# Shaping a nanobody against a DUF7793 protein

The starting design is a 125-residue nanobody: EVQLVESGGGLVQAGGSLRLFCAASGFTFSDSGFAWLRQAPGKRREWVAYINPDGRTKYADSVRDRFTISRDNAKNTVSLQMNSLKPEDTAIYFCAAYPAGGGGRRSSGGYSLHWGQGTQVTVSS

Its target is a DUF7793 domain-containing protein from Flavobacteriaceae: MGSFIENEFAEFWISDGILFFVYKPNTIVDFKAAEKIVADRLKLQDEKAFPVFCDTRGIKDVNKEARDYLAKQGSTLAIAVAFLVNFPLNEAIAQFYVKTNKPLVPTKVFTIKDEAMDFLKSFLY

Modelled complex:
């Protein structure tokens, strides 16, 4: 069994060399939530970097302070990031975020989980 | 001790070419992925190119078809060939290495993240 951490906002685990990060249903992300989410992800990673799968489909809302914090701190100890979004609600926000924030690591937005996983597996060795 | 030393930076006219090198030591070179990143004055550091141990490559959209990352396992070097250079490519270029495990198991141990000091590239119009 791989390592697992859960908080009020999300679940985090490591499986087959990929860090999985899944938002819980109807999650509202303010600044304090964003800080807790990053802190718990980094605690699980124990100073090691991973390709990161981030399932954002559970997010109901993210305020400006949280977006700004995640833009600066959200890719800490990531080798690559795949965001999984549902098509109608979060795609435009996620695409805008990726285009405007010049990510530190290869980052893509997907609506299909298997495509997100294929992208991340290309960083494994 | 992991060391990454970049070289090959300099001043070049727009439309010209330049080749950067990264010499790596202190870990098993053939077991590591590598990336080039860059930081322009007053901007965030952004990734540019990535290469796996098996030779698979990825590029940021801004440099696709102009830059080529390669590795030489016999010489423990990674290089970045930069063609059709533009003034917006002006930046400090950093080599990054992702050796597996960092003393742990590869399947769930993650990757250590290491950086060089950078080499300056200046593209004049």
């Amino acid at each position: 069994m791989g390592s697992f951490i859960e908080n009020e906002f999300a679940e985090f685990w490591i499986s087959d060399g990929i860090l999985f990060f899944v938002y819980k249903p109807n999650t509202i992300v303010d600044f304090k939530a964003a800080e807790k989410i990053v802190a718990d992800r980094l605690k699980l990673q124990d100073e090691k970097a991973f390709p990161v799968f981030c399932d954002t489909r559970g997010i109901k809302d993210v305020n400006k302070e949280a977006r700004d914090y995640l833009a600066k701190q959200g890719s800490t100890l990531a080798i690559a990031v795949a965001f999984l979004v549902n098509f109608p609600l979060n795609e435009a926000i996620a695409q805008f975020y990726v285009k405007t924030n010049k990510p530190l690591v290869p980052t893509k937005v997907f609506t299909i989980k298997d495509e997100a996983m294929d992208f991340l597996k290309s960083f494994l060795y | 001790e992991v060391q990454l030393v970049e070289s090959g930076g300099g001043l070049v006219q727009a439309g010209g070419s330049l080749r950067l090198f990264c010499a790596a030591s202190g870990f098993t070179f053939s077991d590591s992925g590598f990336a080039w990143l860059r930081q322009a004055p007053g901007k965030r550091r952004e990734w540019v190119a990535y290469i796996n141990p098996d030779g698979r490559t990825k590029y940021a959209d801004s440099v696709r078809d102009r830059f080529t990352i390669s590795r030489d396992n016999a010489k423990n070097t990674v290089s970045l060939q930069m063609n059709s250079l533009k003034p917006e490519d002006t930046a400090i270029y950093f080599c990054a290495a992702y050796p597996a495990g960092g003393g742990g198991r590869r399947s769930s141990g993650g990757y250590s993240l290491h950086w060089g000091q950078g080499t300056q590239v200046t593209v004049s119009s």

The nanobody's framework lies against the target loop around Leu104, CDR2 meets the helix carrying Phe123, and CDR3 reaches target Ala49, Ile79 and the terminal Tyr125. Numbering is sequential along each chain. All structures and binding outcomes here are computed predictions, not laboratory measurements.

## Round 1: Ser32Arg

Problem: Ser32 in CDR1 grazes target Tyr125. Is Ser32Arg likely to gain or lose affinity?

Solution: It is predicted to lose affinity. No reliable pose emerges, so contacts cannot explain why.

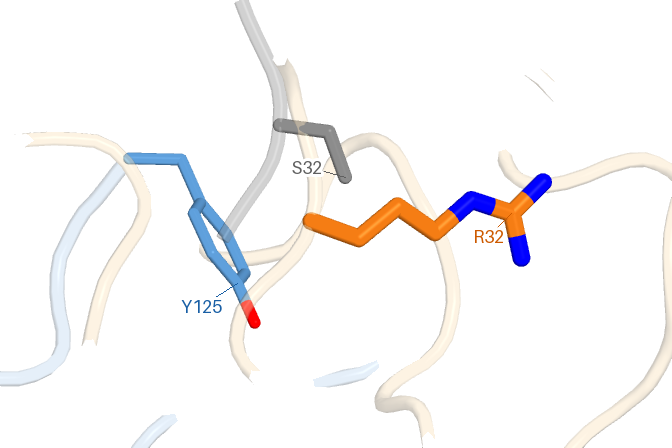
Ser32Arg beside target Tyr125, with the old side chain gray, the new one orange and the target blue. These views use one predicted model apiece and draw its polar contacts as dashes; the text follows the consensus of the predictions, so the two can differ.

## Round 2: Ser112Asn

Problem: Ser112 in CDR3 has only slight contact with target Lys48. Which way does Ser112Asn move binding?

Solution: Upward: predicted binding improves, and the change is kept. Asn112 hydrogen-bonds to Lys48, probably because its amide reaches farther than serine's hydroxyl.

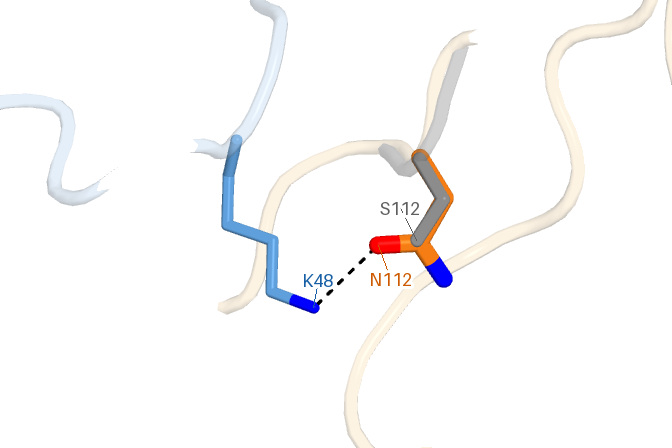
Ser112Asn beside target Lys48.

## Round 3: Pro99Phe

Problem: Pro99 in CDR3 brushes target Tyr125. Would binding suffer with Pro99Phe?

Solution: Yes, it is expected to suffer. Phenylalanine also only brushes Tyr125, so the loop may give up proline's rigidity for no extra packing.

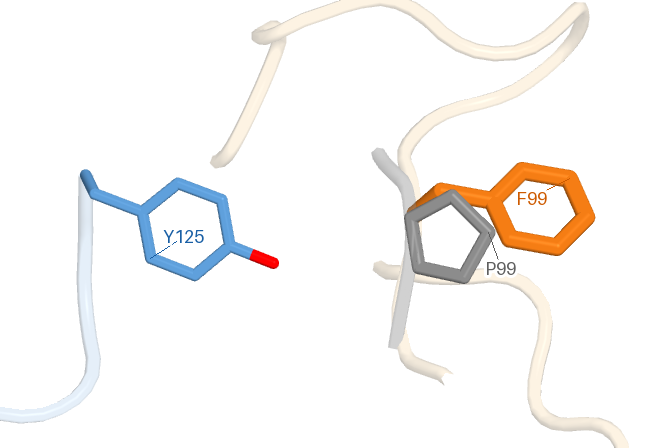
Pro99Phe near target Tyr125.

## Round 4: Ala100Pro

Problem: Ala100 in CDR3 makes no consistent target contact. Where does Ala100Pro stand against the running best?

Solution: Ahead in predicted binding, so it is carried forward. Pro100 rests against target Tyr125. Proline pairs well with aromatic rings and may also steady the loop.

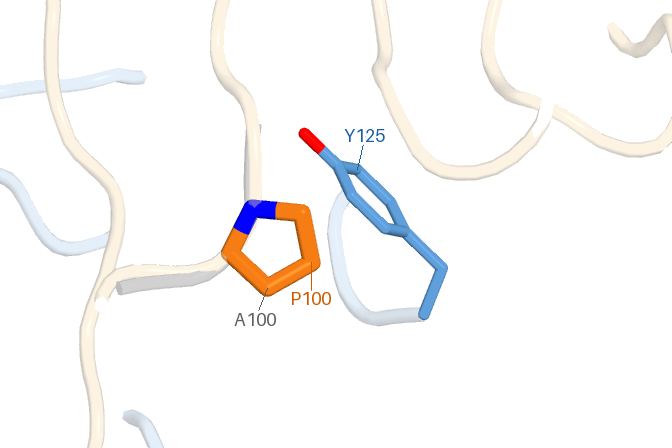
Ala100Pro beside target Tyr125.

## Round 5: Tyr111Phe

Problem: Tyr111 in CDR3 pairs backbones with target Ala49, lies against Ile79 and Tyr125, and hydrogen-bonds to the Tyr125 backbone. Assuming Tyr111Phe is introduced, is binding predicted to drop?

Solution: Yes, it is predicted to drop. Phe111 keeps the backbone pairing and contacts target Ala49, Ile79, Leu124 and Tyr125, but the hydroxyl's hydrogen bond disappears, which is the likely cost. Binder Trp47 also loses its packing against target Pro103.

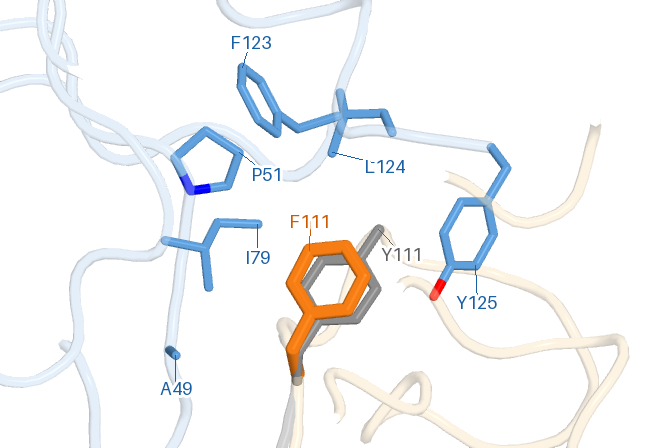
Tyr111Phe among target Ala49, Ile79, Leu124 and Tyr125.

## Round 6: Gly33Asp

Problem: The backbone of Gly33 in CDR1 hydrogen-bonds to target Tyr125. Is Gly33Asp likely to raise or lower affinity?

Solution: It is predicted to lower affinity sharply. The variant cannot be placed with confidence; perhaps this spot has no room for a charged side chain.

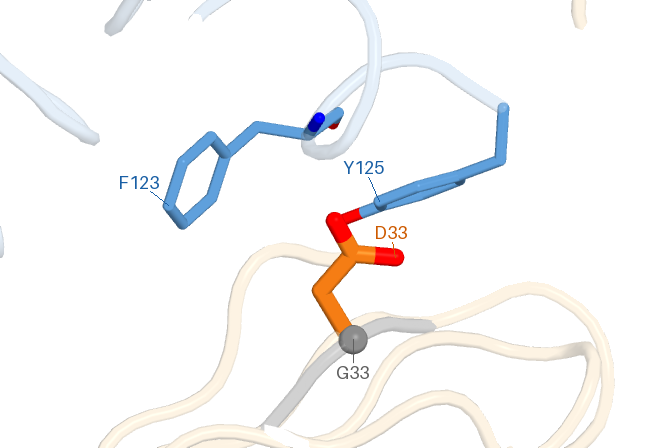
Gly33Asp laid onto the earlier design's pose, near target Phe123 and Tyr125.

## Round 7: Tyr111Thr

Problem: Binder Tyr111 still engages target Ala49, Ile79 and Tyr125. In which direction does Tyr111Thr shift binding?

Solution: Steeply downward, by prediction. No dependable pose results, but threonine is plausibly too short to cover the surface that the ring spans.

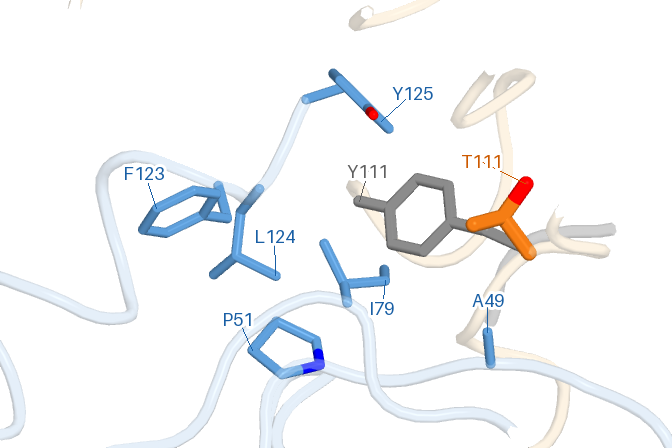
Tyr111Thr with target Ala49, Ile79, Leu124 and Tyr125.

## Round 8: Tyr98Lys

Problem: Tyr98 in CDR3 leans on target Ile79, and its backbone hydrogen-bonds to Tyr125. If Tyr98Lys were made, would binding suffer?

Solution: Yes, modelled binding suffers badly. The pose is uncertain, but a flexible, charged chain is probably a poor substitute for a ring beside nonpolar Ile79.

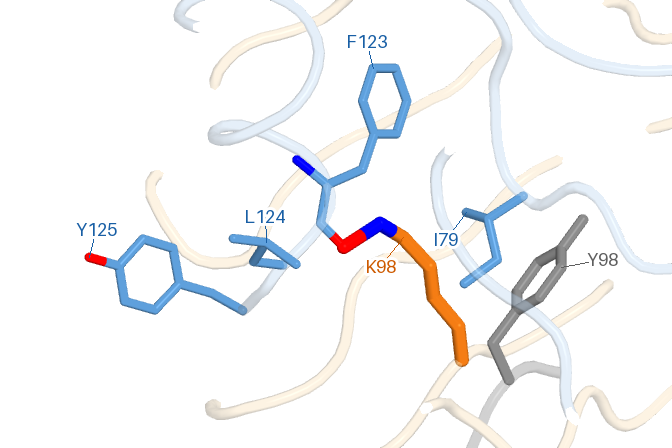
Tyr98Lys with target Ile79, Phe123, Leu124 and Tyr125.

## Round 9: Lys58His

Problem: Lys58 in CDR2 hydrogen-bonds to target Ser122 and lies against Phe123. How does Lys58His compare with the running best?

Solution: It is far ahead in predicted binding and is kept. His58 holds both contacts and adds target Phe119. Its ring likely suits the two phenylalanines while remaining polar enough for the serine.

The surroundings shift too, and may contribute. Binder Tyr50 gains a hydrogen bond to the target Ile79 backbone and packing against Pro106, while binder Asn52 meets Phe123. Binder Gly33 and Pro53 release target Tyr125, and binder Trp47 loses its bond to the target Val105 backbone.

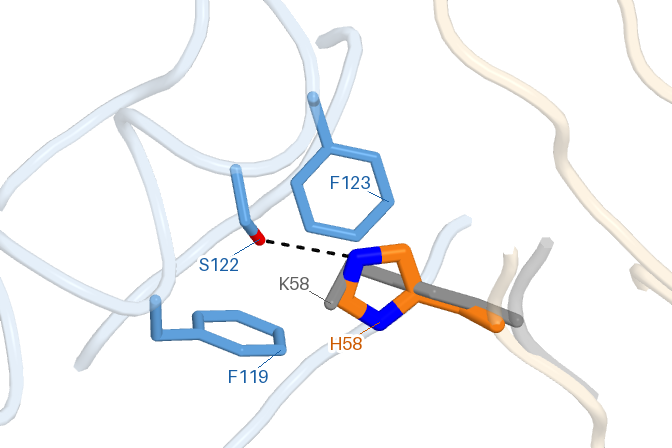
Lys58His beside target Phe119, Ser122 and Phe123.

## Round 10: Ser107Gly

Problem: Ser107 in CDR3 skims target Gly17. With Ser107Gly in place, is binding predicted to fall?

Solution: Yes, a fall is predicted. Gly107 only grazes target Gly17 and Phe50. Binder Tyr50 moves its hydrogen bond from the target Ile79 backbone to that of Phe123 and trades Pro106 packing for Ile79, while binder Tyr98 loses a bond to the Phe123 backbone. A looser loop may unsettle these contacts.

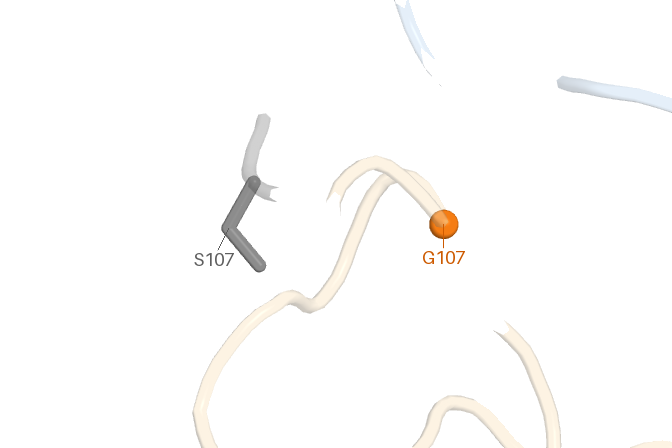
Ser107Gly, with the old binder laid onto the new pose and no target residue close enough to draw.

## Round 11: Tyr111Arg

Problem: Binder Tyr111 now pairs backbones with target Ala49 and nestles against Ala49, Ile79 and Leu124. Is Tyr111Arg likely to gain or lose affinity?

Solution: A large loss is predicted. Arg111 keeps the pairing and Ile79, touches target Tyr125 and bonds to the Phe123 backbone, but stops packing against Ala49 and Leu124. Binder Tyr50 and Tyr98 lose their bonds to the target backbone. This largely nonpolar site seems to prefer an aromatic ring.

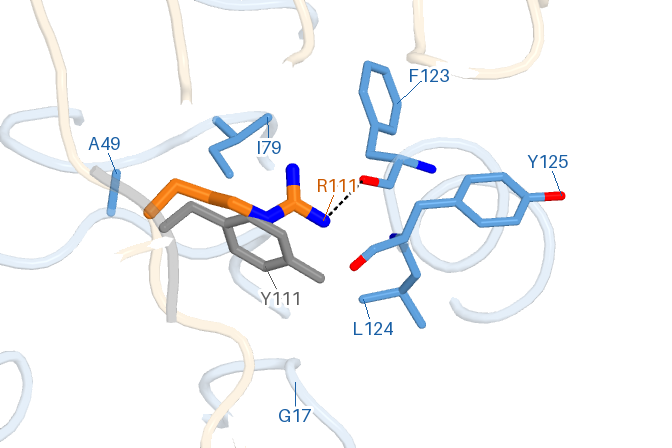
Tyr111Arg among target Ala49, Ile79, Phe123, Leu124 and Tyr125.

## Round 12: Tyr50Trp

Problem: Tyr50 in CDR2 hydrogen-bonds to the target Ile79 backbone and sits against Pro106 and Phe123. Which way does binding go with Tyr50Trp?

Solution: Downward: computed binding deteriorates greatly. Trp50 contacts Ile79 and Phe123 but gives up the hydrogen bond and Pro106. Its bulk may also displace neighbors, since binder His58 loses target Phe119, and binder Asn52 and Tyr98 lose contacts with Phe123.

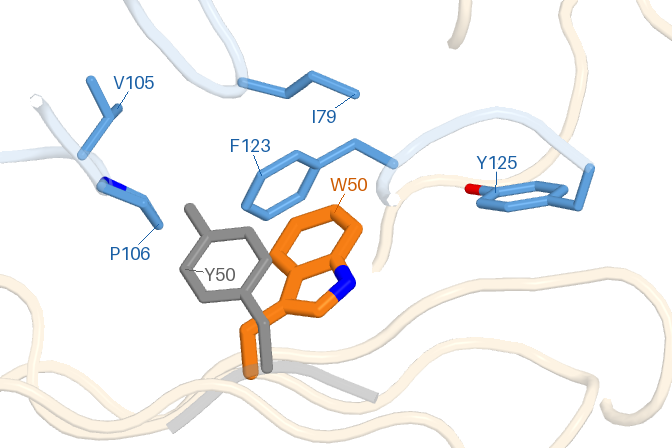
Tyr50Trp among target Ile79, Pro106 and Phe123.

## Round 13: Tyr111Phe

Problem: In the running best, Tyr111 pairs backbones with target Ala49 and contacts Ala49, Ile79 and Leu124. Would Tyr111Phe hurt binding in this setting?

Solution: No, predicted binding holds about steady, and tyrosine stays. Phe111 reproduces those contacts, while binder Arg105 and Arg106 reach target Leu124 and Tyr125, respectively. Unlike in round 5, the hydroxyl has no bond to the target to lose, which may explain the difference.

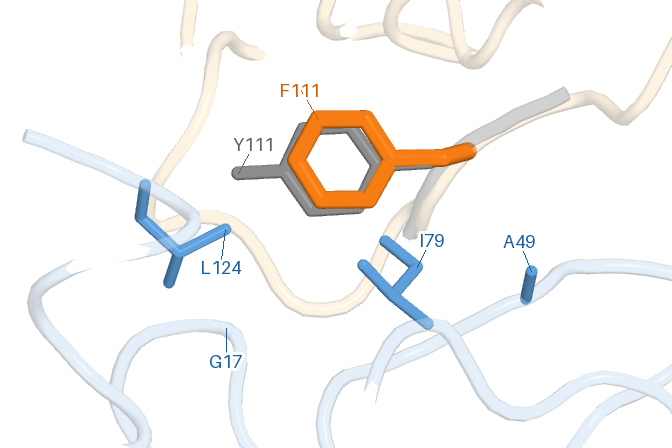
Tyr111Phe with target Gly17, Ala49, Ile79 and Leu124.

## Round 14: Arg105Gly

Problem: Arg105 in CDR3 lightly touches target Leu124 and Tyr125. Where does Arg105Gly stand relative to the running best?

Solution: Behind it in predicted binding. Gly105 makes no lasting contact, and binder Tyr50 and Tyr98 shift as in round 10. Added loop flexibility is again a possible cause.

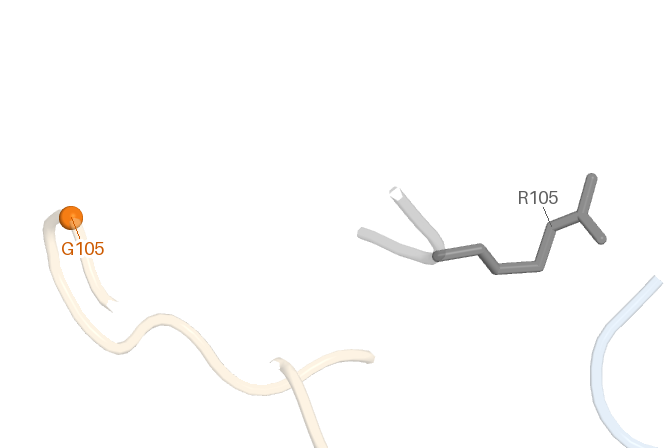
Arg105Gly, with the old binder laid onto the new pose and no target residue near enough to show.

## Round 15: Gly101Pro

Problem: Gly101 in CDR3 just reaches target Lys48. If Gly101Pro is introduced, is binding predicted to drop?

Solution: No, it is predicted to stay roughly level, and the change is not kept. Pro101 settles against Lys48, but binder Tyr111 loses its packing against target Ala49, so gains and losses may cancel.

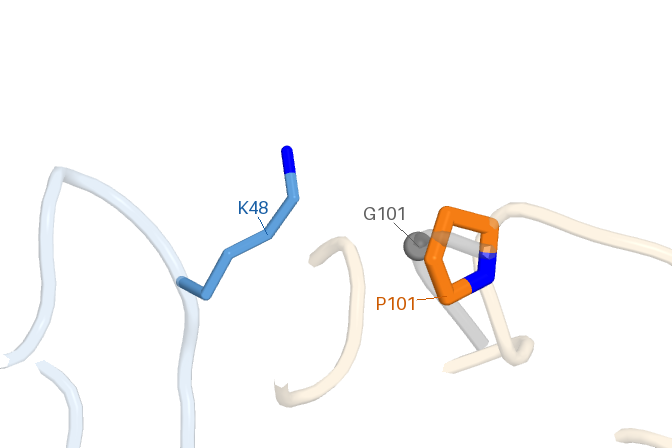
Gly101Pro beside target Lys48.

## What this target wants

The best design overall, predicted to bind far better than the start, carries Lys58His/Ala100Pro/Ser112Asn: EVQLVESGGGLVQAGGSLRLFCAASGFTFSDSGFAWLRQAPGKRREWVAYINPDGRTHYADSVRDRFTISRDNAKNTVSLQMNSLKPEDTAIYFCAAYPPGGGGRRSSGGYNLHWGQGTQVTVSS

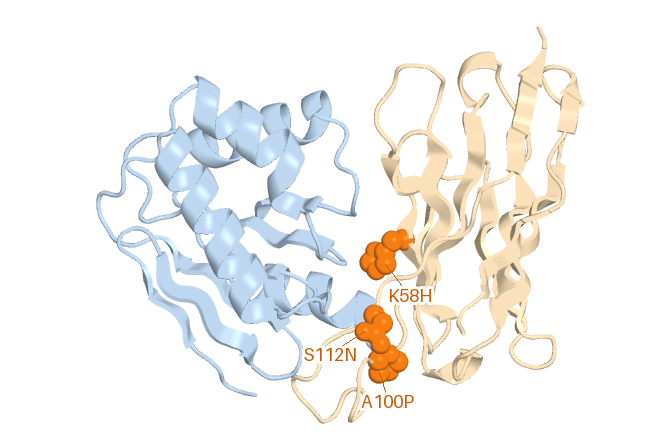
The final complex, with the target pale blue, the binder pale orange and the changed side chains as orange spheres.

The predictions favor an aromatic core on the binder: Tyr50 and Tyr98 around target Ile79 and Phe123, histidine at 58 against the target helix, and tyrosine at 111, where phenylalanine serves once His58 is present. Framework Leu37, Arg45 and Trp47 cover target Leu104, though no round tests them.

At the edge, they favor asparagine at binder position 112 to reach target Lys48, and proline at 100, although its Tyr125 contact does not persist in the final complex. They disfavor charged or small replacements for the CDR3 tyrosines, tryptophan at 50, arginine at 32, aspartate at 33, phenylalanine at 99 and extra glycines in CDR3.